The target is 5-hydroxyisourate hydrolase from Actinomycetes, an enzyme of uric acid breakdown. Its binding site consists of a short helix and the strands and loops beside it.

Target sequence: MTPDQNASHSADQNAGRSTPATISTHVLDAALGRPAADLPLTLTDPDGTAHPLSTDADGRARLPDGAAPGIWTLTFETGPWFAAQDRATFYPSIEVCFEVVAGEHHHVALLLSPFAYTTYRGS

The binder is a 116-residue nanobody, which starts as: QLQLVESGGGLVQAGGSMRLSCAASGTIENALMGWHRQAPGKQRELVAKILTRLTMFDDSVKGRFTISRDNTKNTVYLQMNSLKVEDTAVYYCAAEVFRRGPYEYWGQGTQVTVSS

Predicted complex (target, then binder):
């Protein structure tokens, strides 16, 4: 696809515009060794619009539609989630700010414990 | 400054059913909502909690009570079935809000009396 991609500077821009970015997350309860199911979360887009989600039984969630490029924030409502289980936590919420690039998949992984977490870009 | 108002309490025969409602003065979407009860001479104790779909119940009411919420009406419900005399208590709605620090809000309570 090399010549088309050169004629294609517009086509690469069109491919980027016609192939929207995607966002997903996976949350593990690292203290219990289980998926973090039914965890409320919010994706905030570059315009400041909130997209509420929650994790499924496997601890996964994804934005159902394509994502505009720019700066996004994923907010995990860890405080109420741990409280619903009678578990104390240091984290009333966790916010992860990241950049979305057109045409790419962005997987924001979270390893969650009551008093520690790790986040990284997965695949 | 969230205000909670319970309704639906009253007198019911053992084996009967009753639904309690808790109307909130503002959004409950991000709150852990719950029902507690206090029988005469006893400490207030948890009955049920709900966060979105995640629910927890005291063992004494499992299988008899259900909890639900309607965020568009800012209302939480406690459906009580197969009521027993020992369910007699004042029932309180509670909200825990975690933004800007944990806050607890309580309603004034509604009396439930189960007669044999």

All structures and outcomes here are computed, not measured. Numbering runs sequentially along each chain and follows no antibody scheme.

The target's helix spans G79 to Q85 and offers a largely nonpolar surface, with P40 alongside and the acidic D38, E77 and D86 around it. The nanobody meets this patch with L32 from CDR1, several residues between K49 and M56 from CDR2, and F98 and R99 from CDR3. Edits are always in the binder, and each mutant is made from the running best, initially the starting design.

Mutant 1 changes L to I at position 32, R to K at 53 and F to L at 98. On the target, the leucine touches A83 and A84, the arginine pairs with D38, and the phenylalanine covers G79, P80 and A83. What these edits produce is weaker predicted binding. No reliable pose emerges, so the loss cannot be traced to a contact, conservative though the edits look.

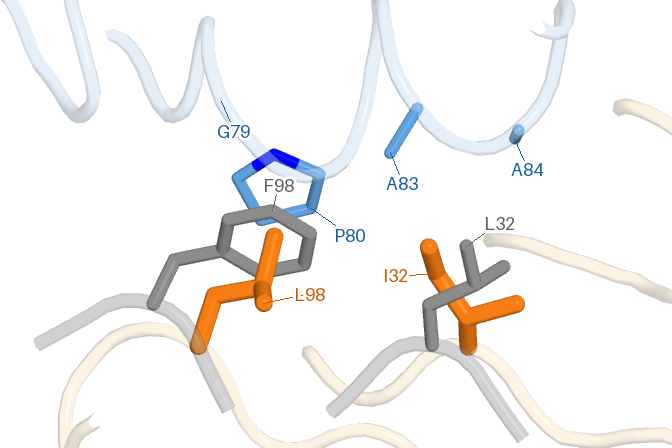
F to L at 98 and L to I at 32, with old side chains in gray, new ones in orange, and target G79, P80, A83 and A84 in blue. Only one of the repeated predictions is pictured each time, with dashes for its possible hydrogen bonds; a bond that most other predictions lack is treated as absent in the text.

Mutant 2 changes L to V at position 32, M to F at 56 and F to N at 98. The leucine and phenylalanine lie on the helix, and the methionine meets target Q85 and D86. Bearing these substitutions, the binder is predicted to bind less strongly. Its placement is uncertain, though smaller side chains at 32 and 98 may cover the helix less well.

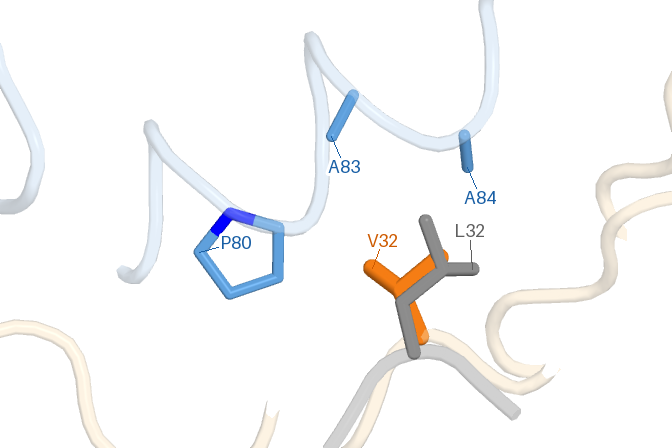
L to V at 32, beside target P80, A83 and A84.

Mutant 3 changes L to I at position 51, F to A at 98 and R to W at 99. The leucine sits among target P40, P80, W81 and A84, the phenylalanine rests on the helix, and the arginine pairs with target E77. This variant is modelled to bind worse. It has no dependable pose; losing a ring at 98 and a charge at 99 could both contribute.

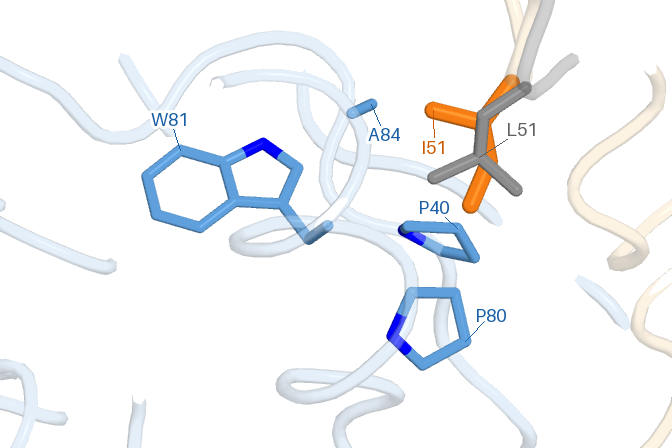
L to I at 51, among target P40, P80, W81 and A84.

Mutant 4 alters the same three contacts, with L to Y at position 51, F to M at 98 and R to K at 99. As a result, predicted affinity is lost. The new contacts cannot be read reliably, but keeping a positive charge at 99 does not rescue this combination.

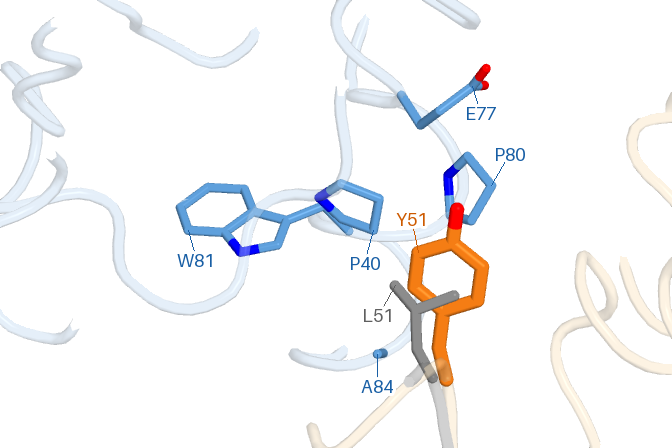
L to Y at 51, with target P40, E77, P80, W81 and A84.

Mutant 5 changes L to D at position 32, R to W at 53 and L to D at 54. The leucines together cover target A83, A84 and Q85, while the arginine pairs with target D38. The variant's computed affinity sinks below that of the running best. No clear pose results; carboxylates are costly to strip of water and may be poor partners for the helix's alanines.

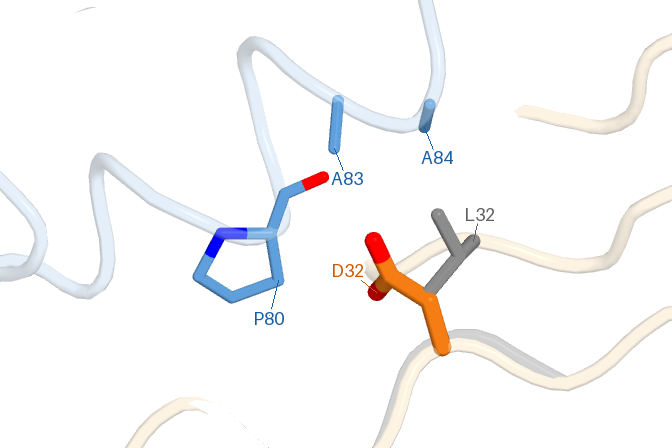
L to D at 32, with the variant laid onto the earlier pose near target P80, A83 and A84.

Mutant 6 changes K to M at position 49, L to M at 51 and M to Y at 56. The lysine forms a salt bridge with target D86 and a hydrogen bond to the A83 backbone. The leucine lies between P40 and the helix, and the methionine against Q85 and D86. After these edits, the binder is expected to lose affinity. The pose is unresolved, but methionine at 49 can make neither of the lysine's polar links.

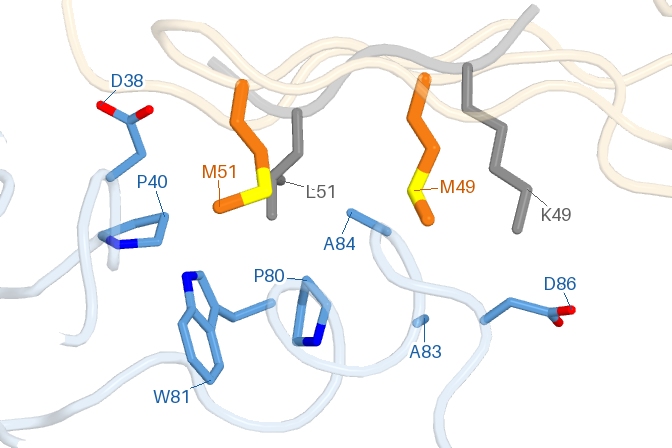
L to M at 51 and K to M at 49, with target residues including P40, W81, A83 and D86.

Mutant 7 changes L to N at position 32 and F to W at 98, both of which touch target A83. What the pair produces is weaker predicted binding. Without a trustworthy pose, added polarity and added bulk are both possible causes. The starting design remains the running best.

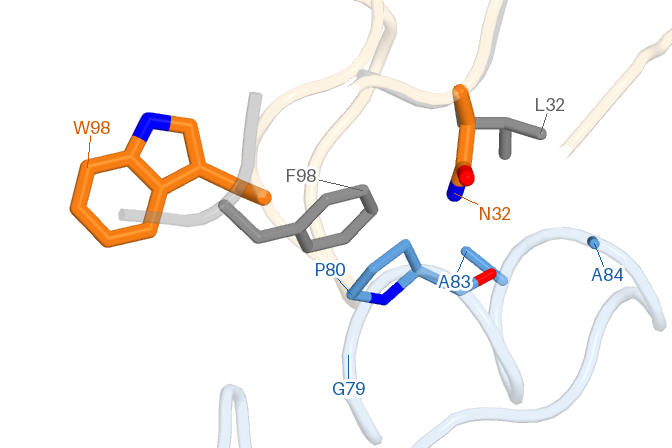
F to W at 98 and L to N at 32, with the variant laid onto the earlier pose by target G79, P80, A83 and A84.

Mutant 8 changes E to H at position 29, N to G at 30 and L to I at 54. The first two have no steady contact, and the leucine touches target A84 and Q85. Bearing these substitutions, the binder is predicted to bind far more strongly, and it becomes the running best.

Binder H29 now rests against target P40 and P52 and hydrogen-bonds to the backbone of target L41 and L53. Binder G30 only grazes the surface, I54 meets target D38, and binder K49 loses its polar links. The new anchor on the strands plausibly drives the gain, perhaps helped by removing a negative charge near an acidic site, although no edit is tested alone.

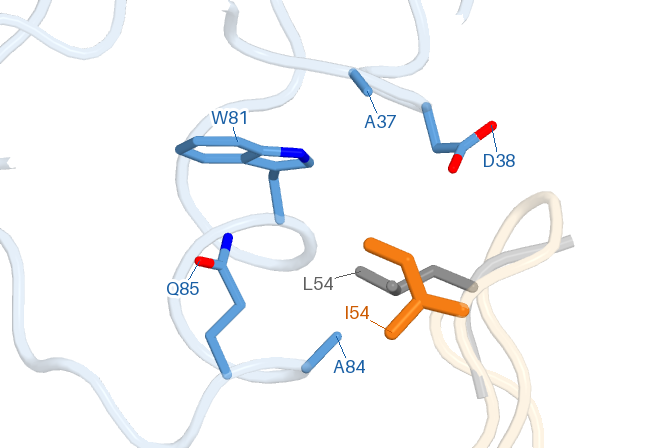
L to I at 54, with target A37, D38, W81, A84 and Q85.

Mutant 9 changes R to G at position 53 and M to K at 56. The arginine pairs with target D38, and the methionine now touches A84. This variant is modelled to bind better, and both edits carry forward. The new residues make only glancing contact, but binder K49 regains its links to target A83 and D86. Glycine may let the loop settle differently, and lysine may suit the nearby acid.

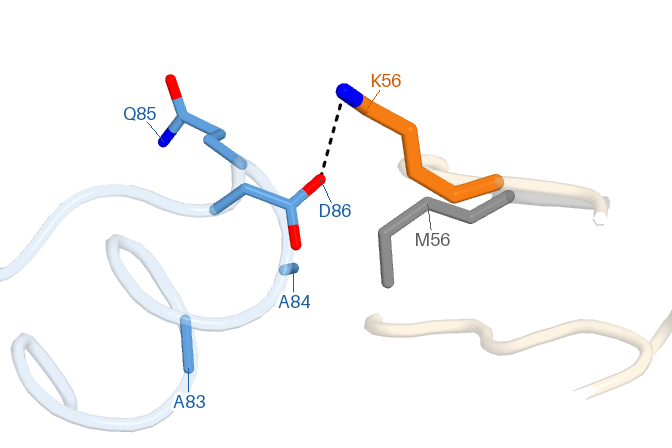
M to K at 56, near target A83, A84, Q85 and D86.

Mutant 10 changes H to Y at position 29, T to E at 52 and I to D at 54. The histidine holds the strands, the threonine touches target P40 and hydrogen-bonds to the D38 backbone, and the isoleucine contacts D38 and A84. As a result of these edits, much predicted affinity is lost. No pose is convincing; two new acids may repel target D38, and tyrosine may not reproduce the histidine's bonds.

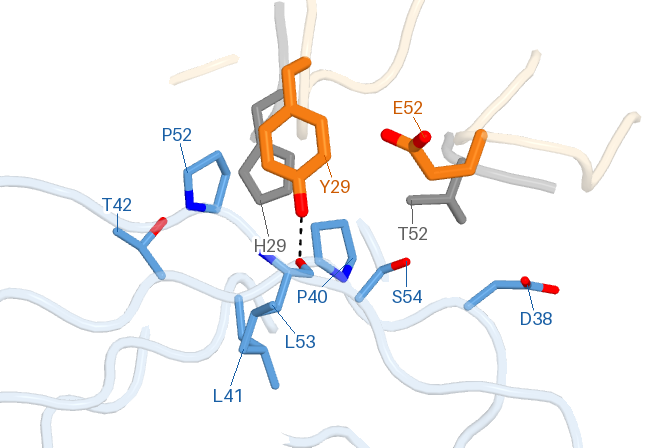
H to Y at 29 and T to E at 52, with target residues including D38, P40, L41, P52 and L53.

Mutant 11 changes K to R at position 49 and Y to K at 103. The lysine engages target A83, A84 and D86, while the tyrosine has no lasting contact. The variant's computed affinity rises above that of the running best, which it replaces. Binder R49 keeps the lysine's contacts and adds a hydrogen bond to the target's A84 backbone. Arginine's extra donors are the likelier cause, though binder K103, also without steady contact, could act indirectly.

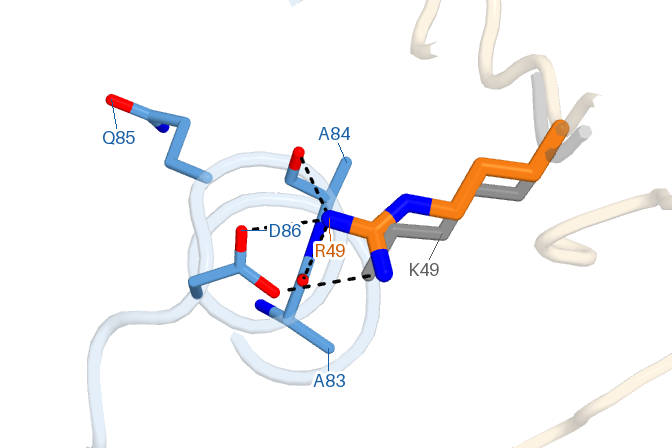
K to R at 49, facing target A83, A84, Q85 and D86.

Mutant 12 changes R to S at position 49 and I to F at 54. The arginine holds the end of the helix, and the isoleucine touches target D38 and A84. After these edits, the binder is expected to show a loss in affinity. The phenylalanine additionally reaches target W81 and Q85, but the serine makes no steady contact and binder L32 leaves the helix. The extra packing apparently fails to compensate.

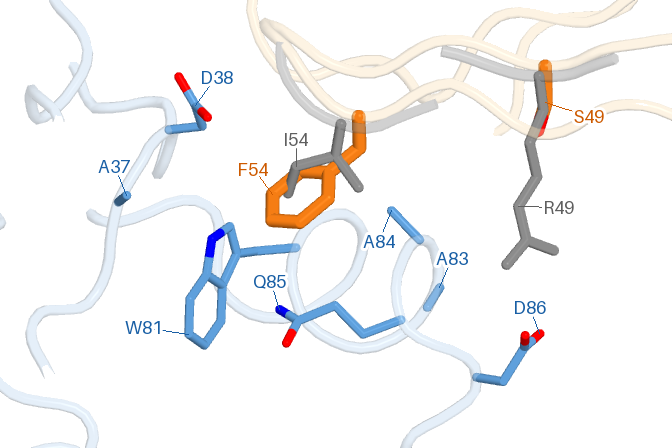
I to F at 54 and R to S at 49, with target residues including D38, W81, A84 and D86.

Mutant 13 changes L to V at position 32, L to D at 51 and G to D at 53. Both leucines lie on the helix, and the glycine brushes target D38. What these edits produce is far weaker predicted binding. The valine shifts to target P80, binder D51 loses target P40 and W81, and binder R49 loses its backbone bonds. New polar contacts appear, including one from D51 to the target's A84 backbone, but probably cannot repay placing a charge on a nonpolar patch.

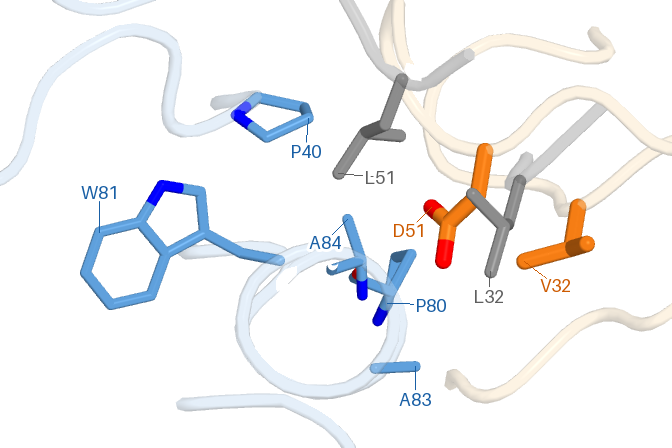
L to D at 51 and L to V at 32, with target P40, P80, W81, A83 and A84.

Mutant 14 changes L to M at position 32 and K to H at 56. The leucine touches target A83 and A84, and in the running best the lysine pairs with D86. Bearing these substitutions, the binder is predicted to bind far less strongly. Methionine keeps both alanine contacts, but histidine finds no steady partner and binder R49 lets go of target A84. A weakened polar network at the helix end is a plausible cause.

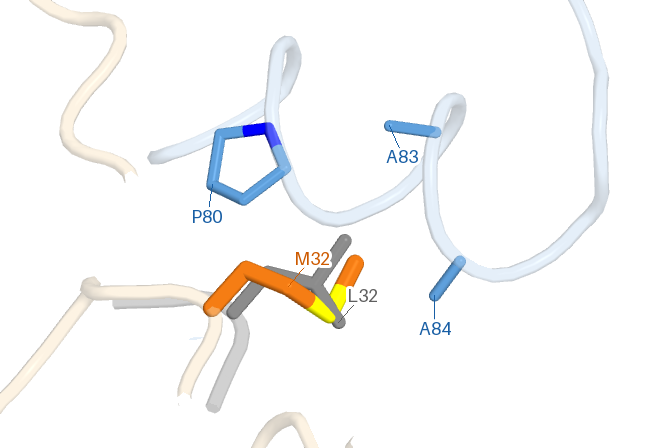
L to M at 32, beside target P80, A83 and A84.

Mutant 15 changes R to H at position 49 and F to M at 98. The arginine bonds to target A83, A84 and D86, and the phenylalanine covers G79, P80 and A83. This variant is modelled to bind much worse. Histidine makes no steady contact and methionine only skims target P80, suggesting a looser hold at both ends of the helix.

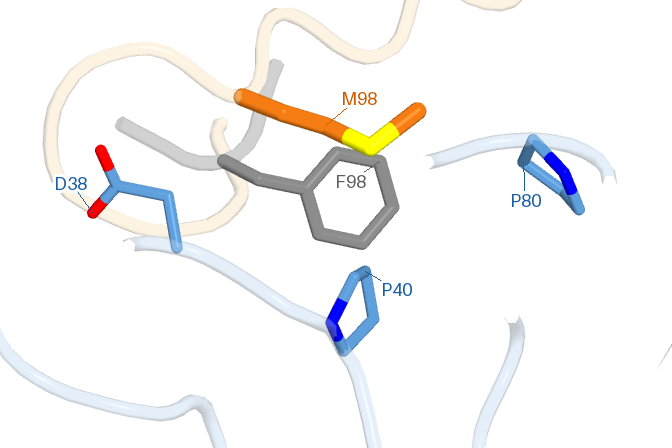
F to M at 98, with the old binder laid onto the new pose and target D38, P40 and P80 drawn.

Mutant 16 changes L to I at position 51, G to P at 53 and I to W at 54. The leucine lies between target P40 and the helix, the glycine near D38, and the isoleucine against D38 and A84. As a result of these edits, predicted affinity falls sharply. Proline touches target D38 and tryptophan adds W81 and Q85, but binder I51 loses target W81 and A84, and binder L32 comes off the helix. A stiffer, bulkier loop may unseat its neighbours.

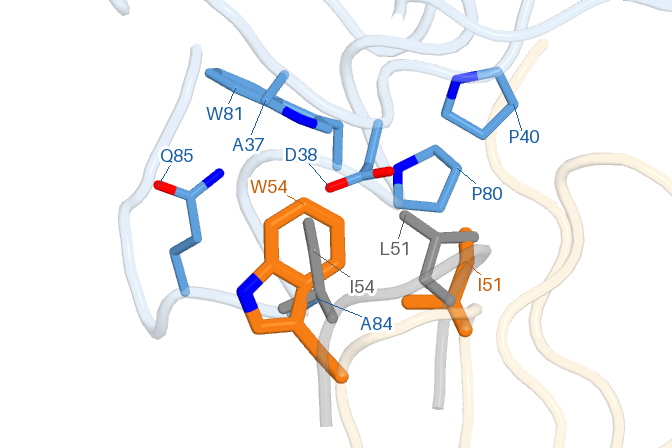
I to W at 54 and L to I at 51, with target residues including D38, P40, P80, W81 and A84.

Mutant 17 changes I to V at position 54 and R to Q at 99. The isoleucine touches target D38 and A84, while the arginine now hydrogen-bonds to T75 and pairs with E95. The variant's computed affinity sinks far below that of the running best. Valine retains only target D38, and glutamine bonds to target E77 instead. The lost salt bridge and reduced packing may both matter.

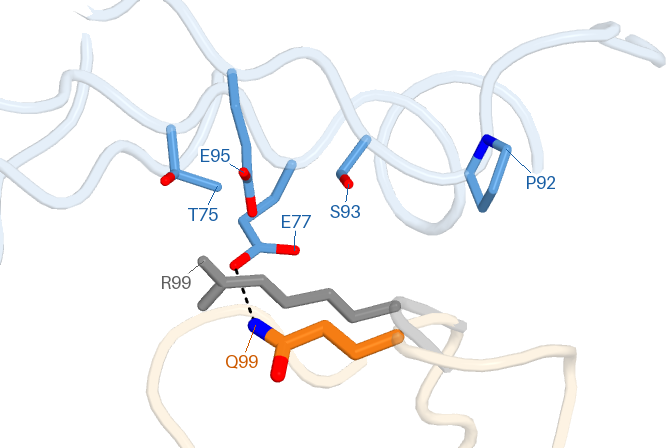
R to Q at 99, with target T75, E77, P92, S93 and E95.

The best design overall is mutant 11, predicted to bind far better than the start and with a confidently modelled interface. It carries E to H at 29, N to G at 30, K to R at 49, R to G at 53, L to I at 54, M to K at 56 and Y to K at 103.

Final sequence: QLQLVESGGGLVQAGGSMRLSCAASGTIHGALMGWHRQAPGKQRELVARILTGITKFDDSVKGRFTISRDNTKNTVYLQMNSLKVEDTAVYYCAAEVFRRGPKEYWGQGTQVTVSS

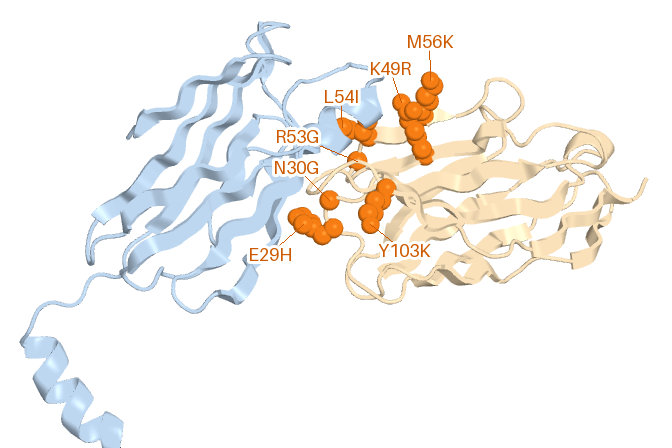
The whole final complex, with the target in pale blue, the binder in pale orange, and side chains that differ from the start as orange spheres.

Against this target, the predictions favor a closely fitted nonpolar centre: leucine at binder positions 32 and 51 and phenylalanine at 98 against the helix, with isoleucine at 54 between target D38 and A84. Around it they favor hydrogen bonds to the target's backbone, from histidine at 29 to L41 and L53, threonine at 52 to D38, and arginine at 49 to A83 and A84. Long, positive side chains complete the rim, with binder R49 and K56 reaching target D86 and binder R99 reaching target E95.

The predictions disfavor designs that put acids at binder positions 51 to 54, shorten or neutralize 49, 56 or 99, place a large ring at 54, or reshape 32, 51 or 98. Because every edit comes in a group, these preferences are inferred from combinations and are not established for any one position.